The target is a hydrogenase maturation protease from Cyanophyceae.

Target sequence: MFERSKILIIGYGNTLRGDDGVGYKIAEMIEQWNLDNITSIAVHQLTPDLADKIAQSDTVFFIDAIPIHDINTANIQIKTLSINEKINNLAHHNNPEQLLYLTAAIYQKFPIAYWILVPALNFNFSEEFSLITQNHVNLTLEKIKNMLSIK

Starting nanobody, numbered sequentially along the chain: EVQLVESGGGLVQPGGSLRLSCAASGRTFSDFDMAWFRQAPGQEREFVAGIKWGGFEVLYADSVRGRFTNSRDNSKNTLYLQMNSLRAEDTAVYYCAAGEASDDDIPVEEEDYDYWGQGTLVTVSS

The two are predicted to dock like this:
């Protein structure tokens, strides 16, 4: 008997603040792929209740915007996250590392975790992405497809 | 033609940990879905864990789920098996296997894998 790994995608960001909504949008687009072993959740911010879903997964991807000032350094970053013994306030859950710590503390679960950081230039009040961020949305989706072995 | 070489086996006490590696050469590593199989004395070779060519979709035998972690680093052409909470029944020769990447689910049968390493022995004994 065999069990397929469960993959959770959490895309977050404020869709009213231009490119800050890129993580949210990417998670919405991945949910439309409708894949059995993949759950994709779009939220405006990370909250403690997500720890339950993280604990049920084997691998979690957090997708977020990262501010840039120089277009020539605008690359998608993928970071492996680990739980540090540096104990911060457990009420802090607004970044992935603190949410992973909360997950471990409550559920004693340690999914493999990645932070995908999408370059973002425009954080002005807008529901539209900059052209460069839209291009990075497409590149991020292709990178995730490759990571998940989707052609 | 791809060559697979396992390493990291050894003697360990129950509850201990080992990390197996499988170095691949000869062809592009991301052309392959990869797996670990094992064979205990007097038993048939059995599937332990598999991983798709992209590196993030994995499948585990129920007997190892939660204790073993299968991963790959495509930039280093290396497959890994982190084995924690080892038990006497995990004693076996562990084999690295490669099959041509496909759109299908991770294969679980020996016949689905075209290339094999020579194995590395893991002994769990007090």
């Amino acid at each position: 008997m065999f069990e397929r790994s469960k993959i959770l995608i959490i895309g977050y960001g404020n869709t009213l603040r231009g490119d800050d909504g890129v993580g949210y949008k990417i998670a919405e687009m991945i949910e439309q792929w409708n894949l059995d072993n993949i759950t994709s959740i779009a939220v405006h911010q990370l909250t403690p209740d997500l720890a339950d879903k993280i604990a049920q997964s084997d691998t979690v991807f957090f997708i977020d915007a990262i501010p840039i000032h120089d277009i020539n350094t605008a690359n998608i970053q993928i970071k492996t996250l680990s739980i540090n013994e540096k104990i911060n306030n457990l009420a802090h859950h607004n970044n992935p590392e603190q949410l992973l710590y909360l997950t471990a503390a409550i559920y004693q679960k340690f999914p493999i975790a990645y932070w995908i950081l999408v370059p973002a230039l425009n954080f002005n009040f807008s529901e539209e992405f900059s052209l460069i961020t839209q291009n990075h949305v497409n590149l991020t989706l292709e990178k995730i497809k490759n990571m998940l072995s989707i052609k | 033609e791809v060559q697979l070489v396992e390493s990291g086996g050894g003697l360990v006490q129950p509850g201990g940990s080992l990390r197996l590696s499988c170095a691949a050469s000869g062809r592009t590593f991301s052309d392959f879905d990869m797996a670990w199989f094992r064979q205990a004395p007097g038993q048939e070779r059995e599937f332990v864990a598999g991983i798709k060519w992209g590196g993030f979709e994995v499948l585990y035998a129920d007997s190892v789920r939660g204790r073993f972690t299968n991963s790959r680093d495509n930039s280093k052409n290396t497959l890994y098996l982190q084995m924690n909470s080892l038990r006497a029944e995990d004693t076996a020769v562990y084999y690295c296997a490669a099959g041509e990447a496909s759109d299908d689910d991770i294969p679980v049968e020996e016949e689905d894998y075209d290339y094999w390493g020579q194995g590395t022995l893991v002994t769990v004994s007090s």

The structures and binding effects described here all come from prediction, and none is measured.

Trial 1 makes the substitutions G54→S and V58→T in the binder's CDR2. The starting design has no reliable placement on the target, so neither old residue has assignable contacts. The variant is inferior by the score, and the start remains the incumbent. It has no reliable placement either, leaving no contacts to explain the decline.

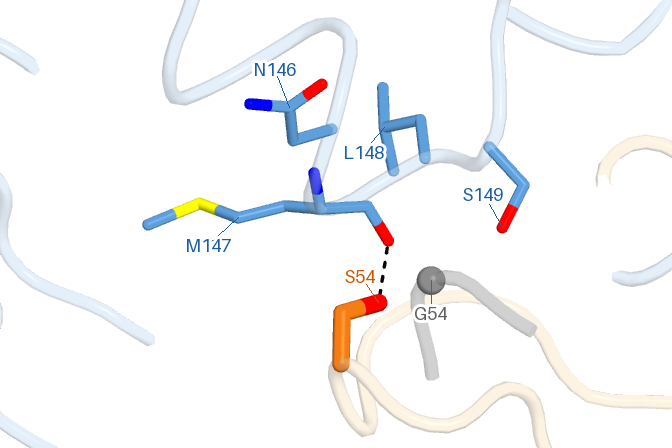
G54→S near target N146, M147, L148 and S149, with the old side chain gray, the new one orange and target residues blue. Each close-up shows one of several predicted models, with close polar atoms joined by dashes; the description keeps to bonds found in a majority of the models.

Trial 2 applies E57→D and L59→I to the start, again at CDR2 positions without defined partners. Predicted affinity rises sharply, and both substitutions carry forward. A clear pose emerges: D57 forms a salt bridge with target R4 and a hydrogen bond to N37, while I59 lies against target F2, E3 and R4. The shorter acid may position its charge better, although this pair cannot separate the two effects.

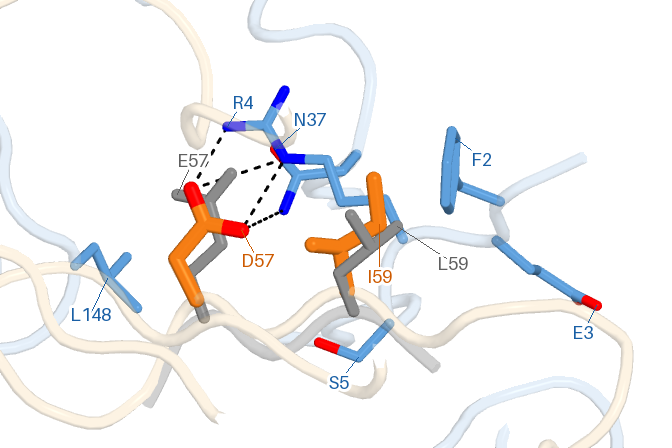
E57→D and L59→I with target F2, E3, R4, S5, N37 and L148.

Trial 3 combines G54→L with D57→Y. In the incumbent, the G54 backbone hydrogen-bonds to target S149, and D57 engages target R4 and N37. The variant is far inferior by the score and loses its defined pose. Tyrosine cannot supply the salt bridge, and leucine may crowd the glycine site; either could be responsible.

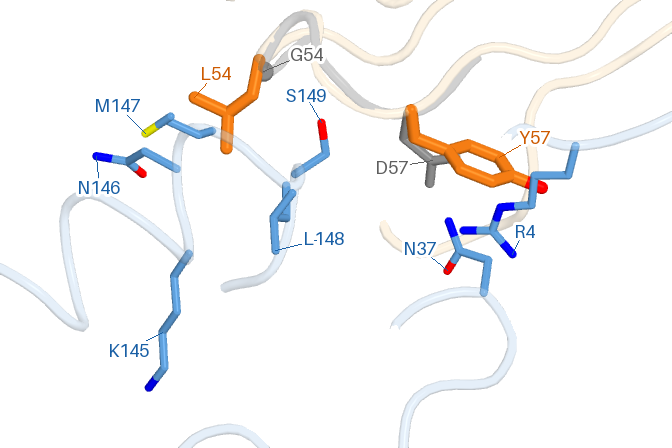
G54→L and D57→Y overlaid on the earlier pose, with target R4, N37 and K145 through S149.

Trial 4 makes G54→Y alone, replacing the glycine whose backbone bonds to target S149. Predicted affinity falls steeply. The binder can no longer be placed reliably, so a change at 54 is enough to disrupt the model. The loop may need a backbone conformation that favors glycine, or it may lack room for a side chain.

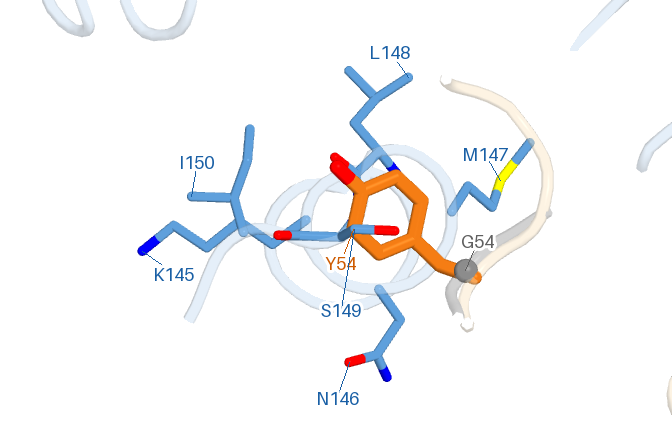
G54→Y overlaid on the earlier pose, beside target K145 through I150.

Trial 5 changes adjacent glycines with G54→N and G55→Y. The first bonds to target S149, and the second only grazes target M147 and S149. By the score, the result is far inferior. No dependable pose remains, plausibly because the glycine pair permits a turn that these replacements make less easily.

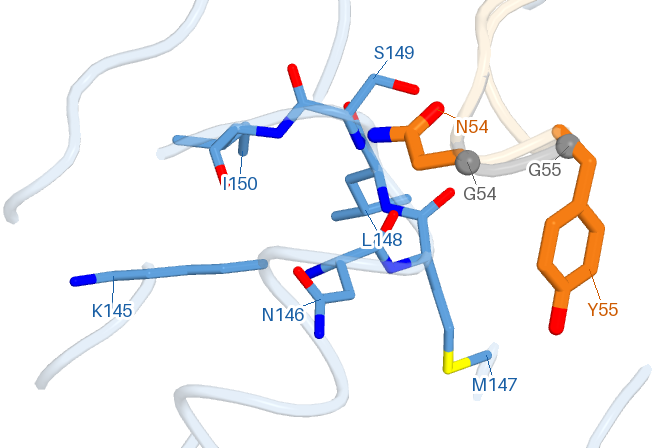
G54→N and G55→Y overlaid on the earlier pose, beside target K145 through I150.

Trial 6 pairs the reversion I59→L with V108→T in CDR3. I59 rests against target F2, E3 and R4, and V108 also touches F2. Predicted affinity rises, making this the incumbent. Both new residues keep the same partners, while binder D57 loses its hydrogen bond to target N37 and binder D105 its salt bridge with target R4. These contacts do not explain the gain. The pose survives without isoleucine, however, which suggests that D57 matters more in trial 2.

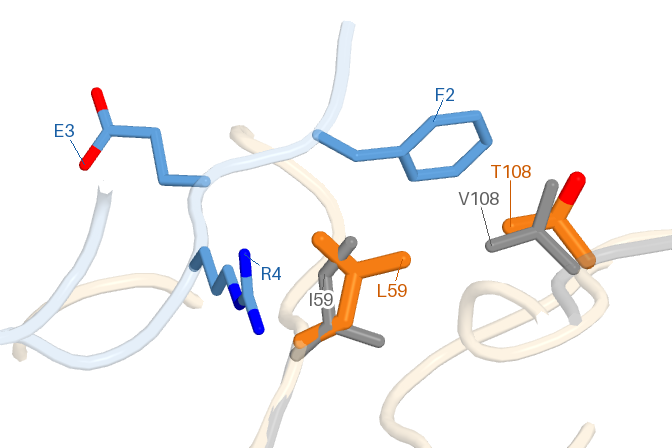
I59→L and V108→T with target F2, E3 and R4.

Trial 7 introduces F56→V. The phenylalanine contacts target F61, Y114 and M147 and shares a main-chain hydrogen bond with M147. The variant is superior by the score and becomes the incumbent. V56 gives up Y114 but keeps the other contacts, adds packing against target I7, T59 and L148, and gains a backbone hydrogen bond to target S5. The compact, branched side chain probably settles into this largely hydrophobic patch more readily than the ring.

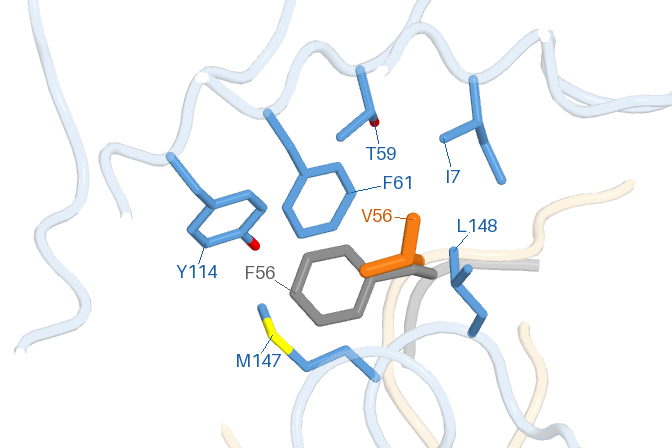
F56→V among target I7, T59, F61, Y114, M147 and L148.

Trial 8 tests T108→W, where threonine touches target F2. Predicted affinity is essentially unchanged, and T108 stays. Tryptophan also contacts only F2, and binder D57 regains its bond to target N37. The larger side chain finds no further partner, which may be why it brings no clear benefit.

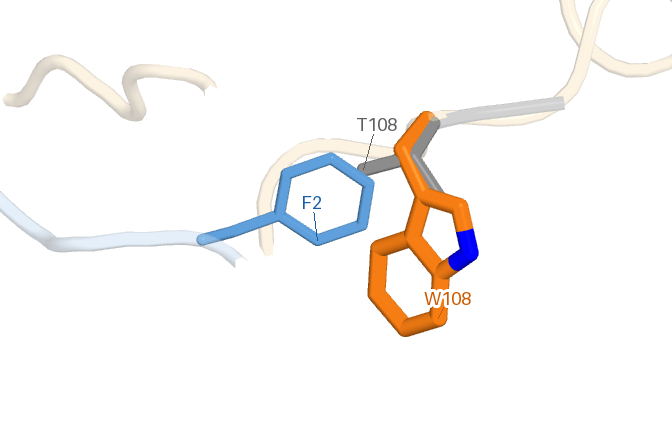
T108→W beside target F2.

Trial 9 makes the single substitution G54→R, at the backbone contact with target S149. Predicted affinity falls a long way, and no trustworthy pose is found. Flexible, charged arginine fares like aromatic tyrosine, suggesting that the problem is the loss of glycine itself.

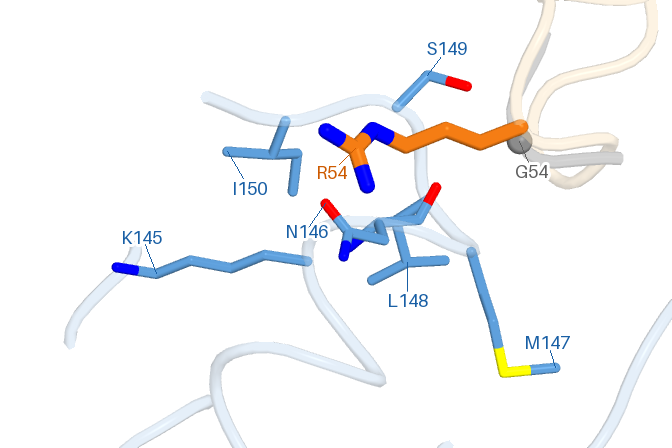
G54→R overlaid on the earlier pose, beside target K145 through I150.

Trial 10 combines V58→S with D103→Y. V58 hydrogen-bonds through its backbone to target S5, while D103 in CDR3 lies against target K151 and forms a salt bridge with it. This pair is superior by the score, and both substitutions are kept. S58 preserves the bonds to S5, and Y103 trades the salt bridge for packing across target S149, I150 and K151. Binder D57 recovers its bond to target N37, while V56 loses its backbone bonds to target S5 and M147. Broader coverage by the ring may outweigh those losses, but position 58 could also contribute.

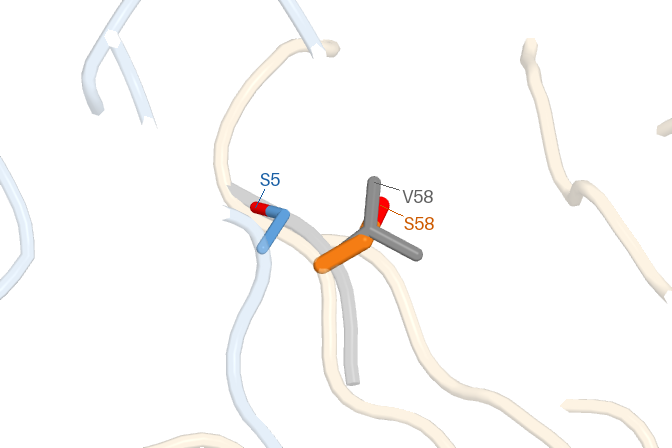
V58→S beside target S5.

Trial 11 makes S58→A, at a serine whose backbone bonds to target S5. The variant is about level by the score, so S58 remains. Alanine makes the same bonds, implying that the serine hydroxyl adds little here.

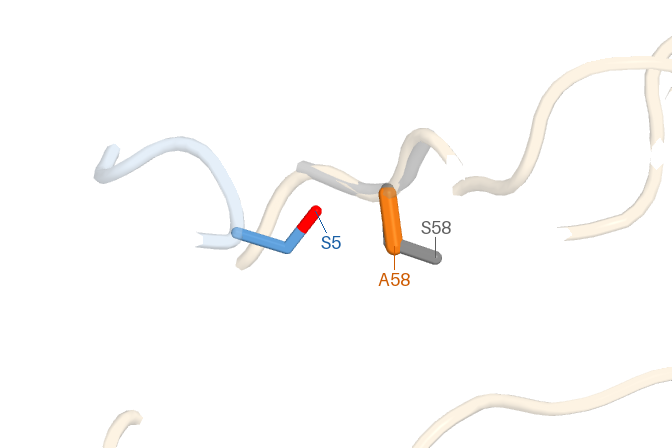
S58→A beside target S5.

Trial 12 joins G54→D to L59→I. G54 bonds to target S149, and L59 lies along target F2, E3 and R4. Predicted affinity falls heavily, and the pose becomes uncertain. Since I59 is compatible with a clear pose in trial 2, aspartate at 54 is the likelier cause.

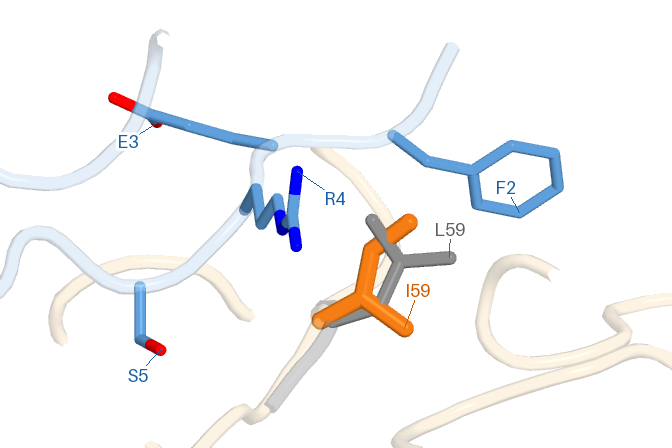
L59→I overlaid on the earlier pose, with target F2, E3, R4 and S5.

Trial 13 introduces K52→L and Y103→L. K52 touches target S149, and Y103 spans target S149 through K151. The variant is inferior by the score and is not kept. L52 still reaches S149, and binder D57 adds a contact with target I7, but L103 has no consistent partner. Losing the aromatic contact is a plausible cause, although a cost from replacing the lysine cannot be excluded.

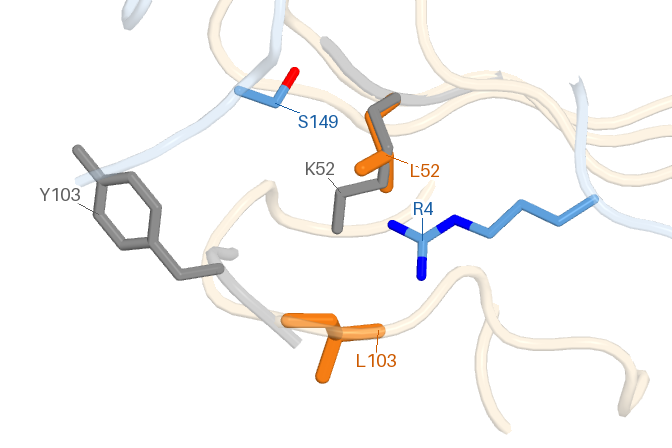
K52→L and Y103→L with target R4 and S149, the old binder overlaid on the new pose.

Trial 14 couples G54→Y with Y103→F, altering the glycine bonded to target S149 and the ring lying across S149 through K151. The outcome is far inferior by the score, with no settled placement. G54→Y already has this effect alone, so the trial says little about whether Y103 needs its hydroxyl.

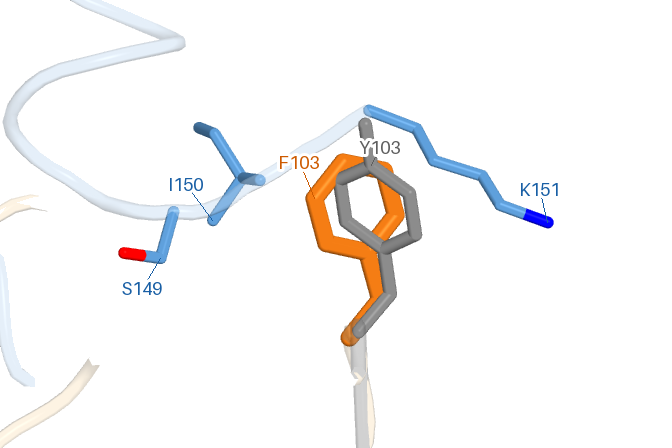
Y103→F overlaid on the earlier pose, with target S149, I150 and K151.

Trial 15 tests G54→R with L59→D. The glycine bonds to target S149, and the leucine covers target F2, E3 and R4. Predicted affinity falls sharply, and the binder has no reliable pose. Arginine at 54 is probably sufficient, as in trial 9. Aspartate could also be unfavorable beside hydrophobic F2 and acidic E3, but its effect is not isolated.

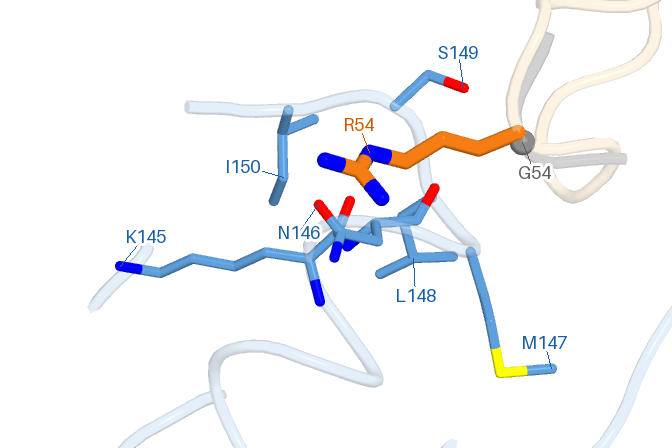
G54→R overlaid on the earlier pose, beside target K145 through I150.

Trial 16 makes G55→S and Y103→H. G55 just brushes target M147, while Y103 rests on target S149, I150 and K151. The variant is greatly inferior by the score. Its pose is unresolved even though G54 is intact. Serine may restrict the CDR2 turn, the smaller histidine ring may pack less well, or both may apply.

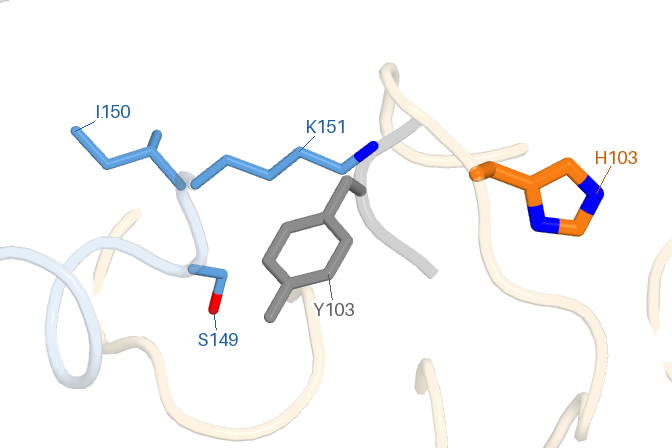
Y103→H overlaid on the earlier pose, with target S149, I150 and K151.

The best design overall is the incumbent from trial 10, carrying F56→V, E57→D, V58→S, D103→Y and V108→T. It is far superior to the start by the score and has a confidently predicted interface.

Final sequence: EVQLVESGGGLVQPGGSLRLSCAASGRTFSDFDMAWFRQAPGQEREFVAGIKWGGVDSLYADSVRGRFTNSRDNSKNTLYLQMNSLRAEDTAVYYCAAGEASYDDIPTEEEDYDYWGQGTLVTVSS

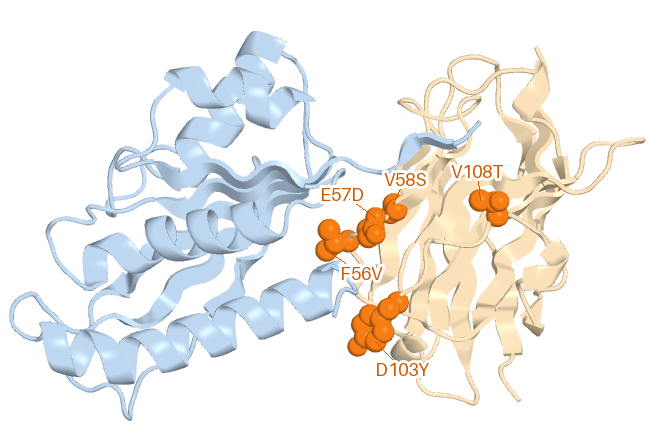
The whole final complex, with the target pale blue, the binder pale orange and side chains that differ from the start as orange spheres.

The predictions favor a binder whose CDR2 reaches both the N-terminal and C-terminal segments of the target. They favor glycine at 54, bonded to target S149; compact, hydrophobic valine at 56, against target I7, T59, F61, M147 and L148; and probably aspartate at 57, facing target R4 and N37. Position 58 pairs with target S5 through its backbone and accepts serine or alanine. Leucine or isoleucine at 59 covers target F2 through R4. In CDR3, tyrosine at 103 appears to suit target S149 through K151, although it is never changed alone, and tryptophan at 108 offers no advantage over threonine.

Unchanged residues complete the modelled interface. Binder K52 and W53 contact target S149, with W53 also reaching N146. In the framework, F47 and A61 lie against target F2, Y60 and D62 make main-chain bonds to target E3 and M1 respectively, and R65 forms salt bridges with target E3 and D58.

The predictions argue most strongly against replacing G54, since every variant that does so is inferior by the score. They also disfavor phenylalanine at 56 and, less certainly because the substitutions come in pairs, replacing G55, removing the charge at 57 or giving up the tyrosine at 103.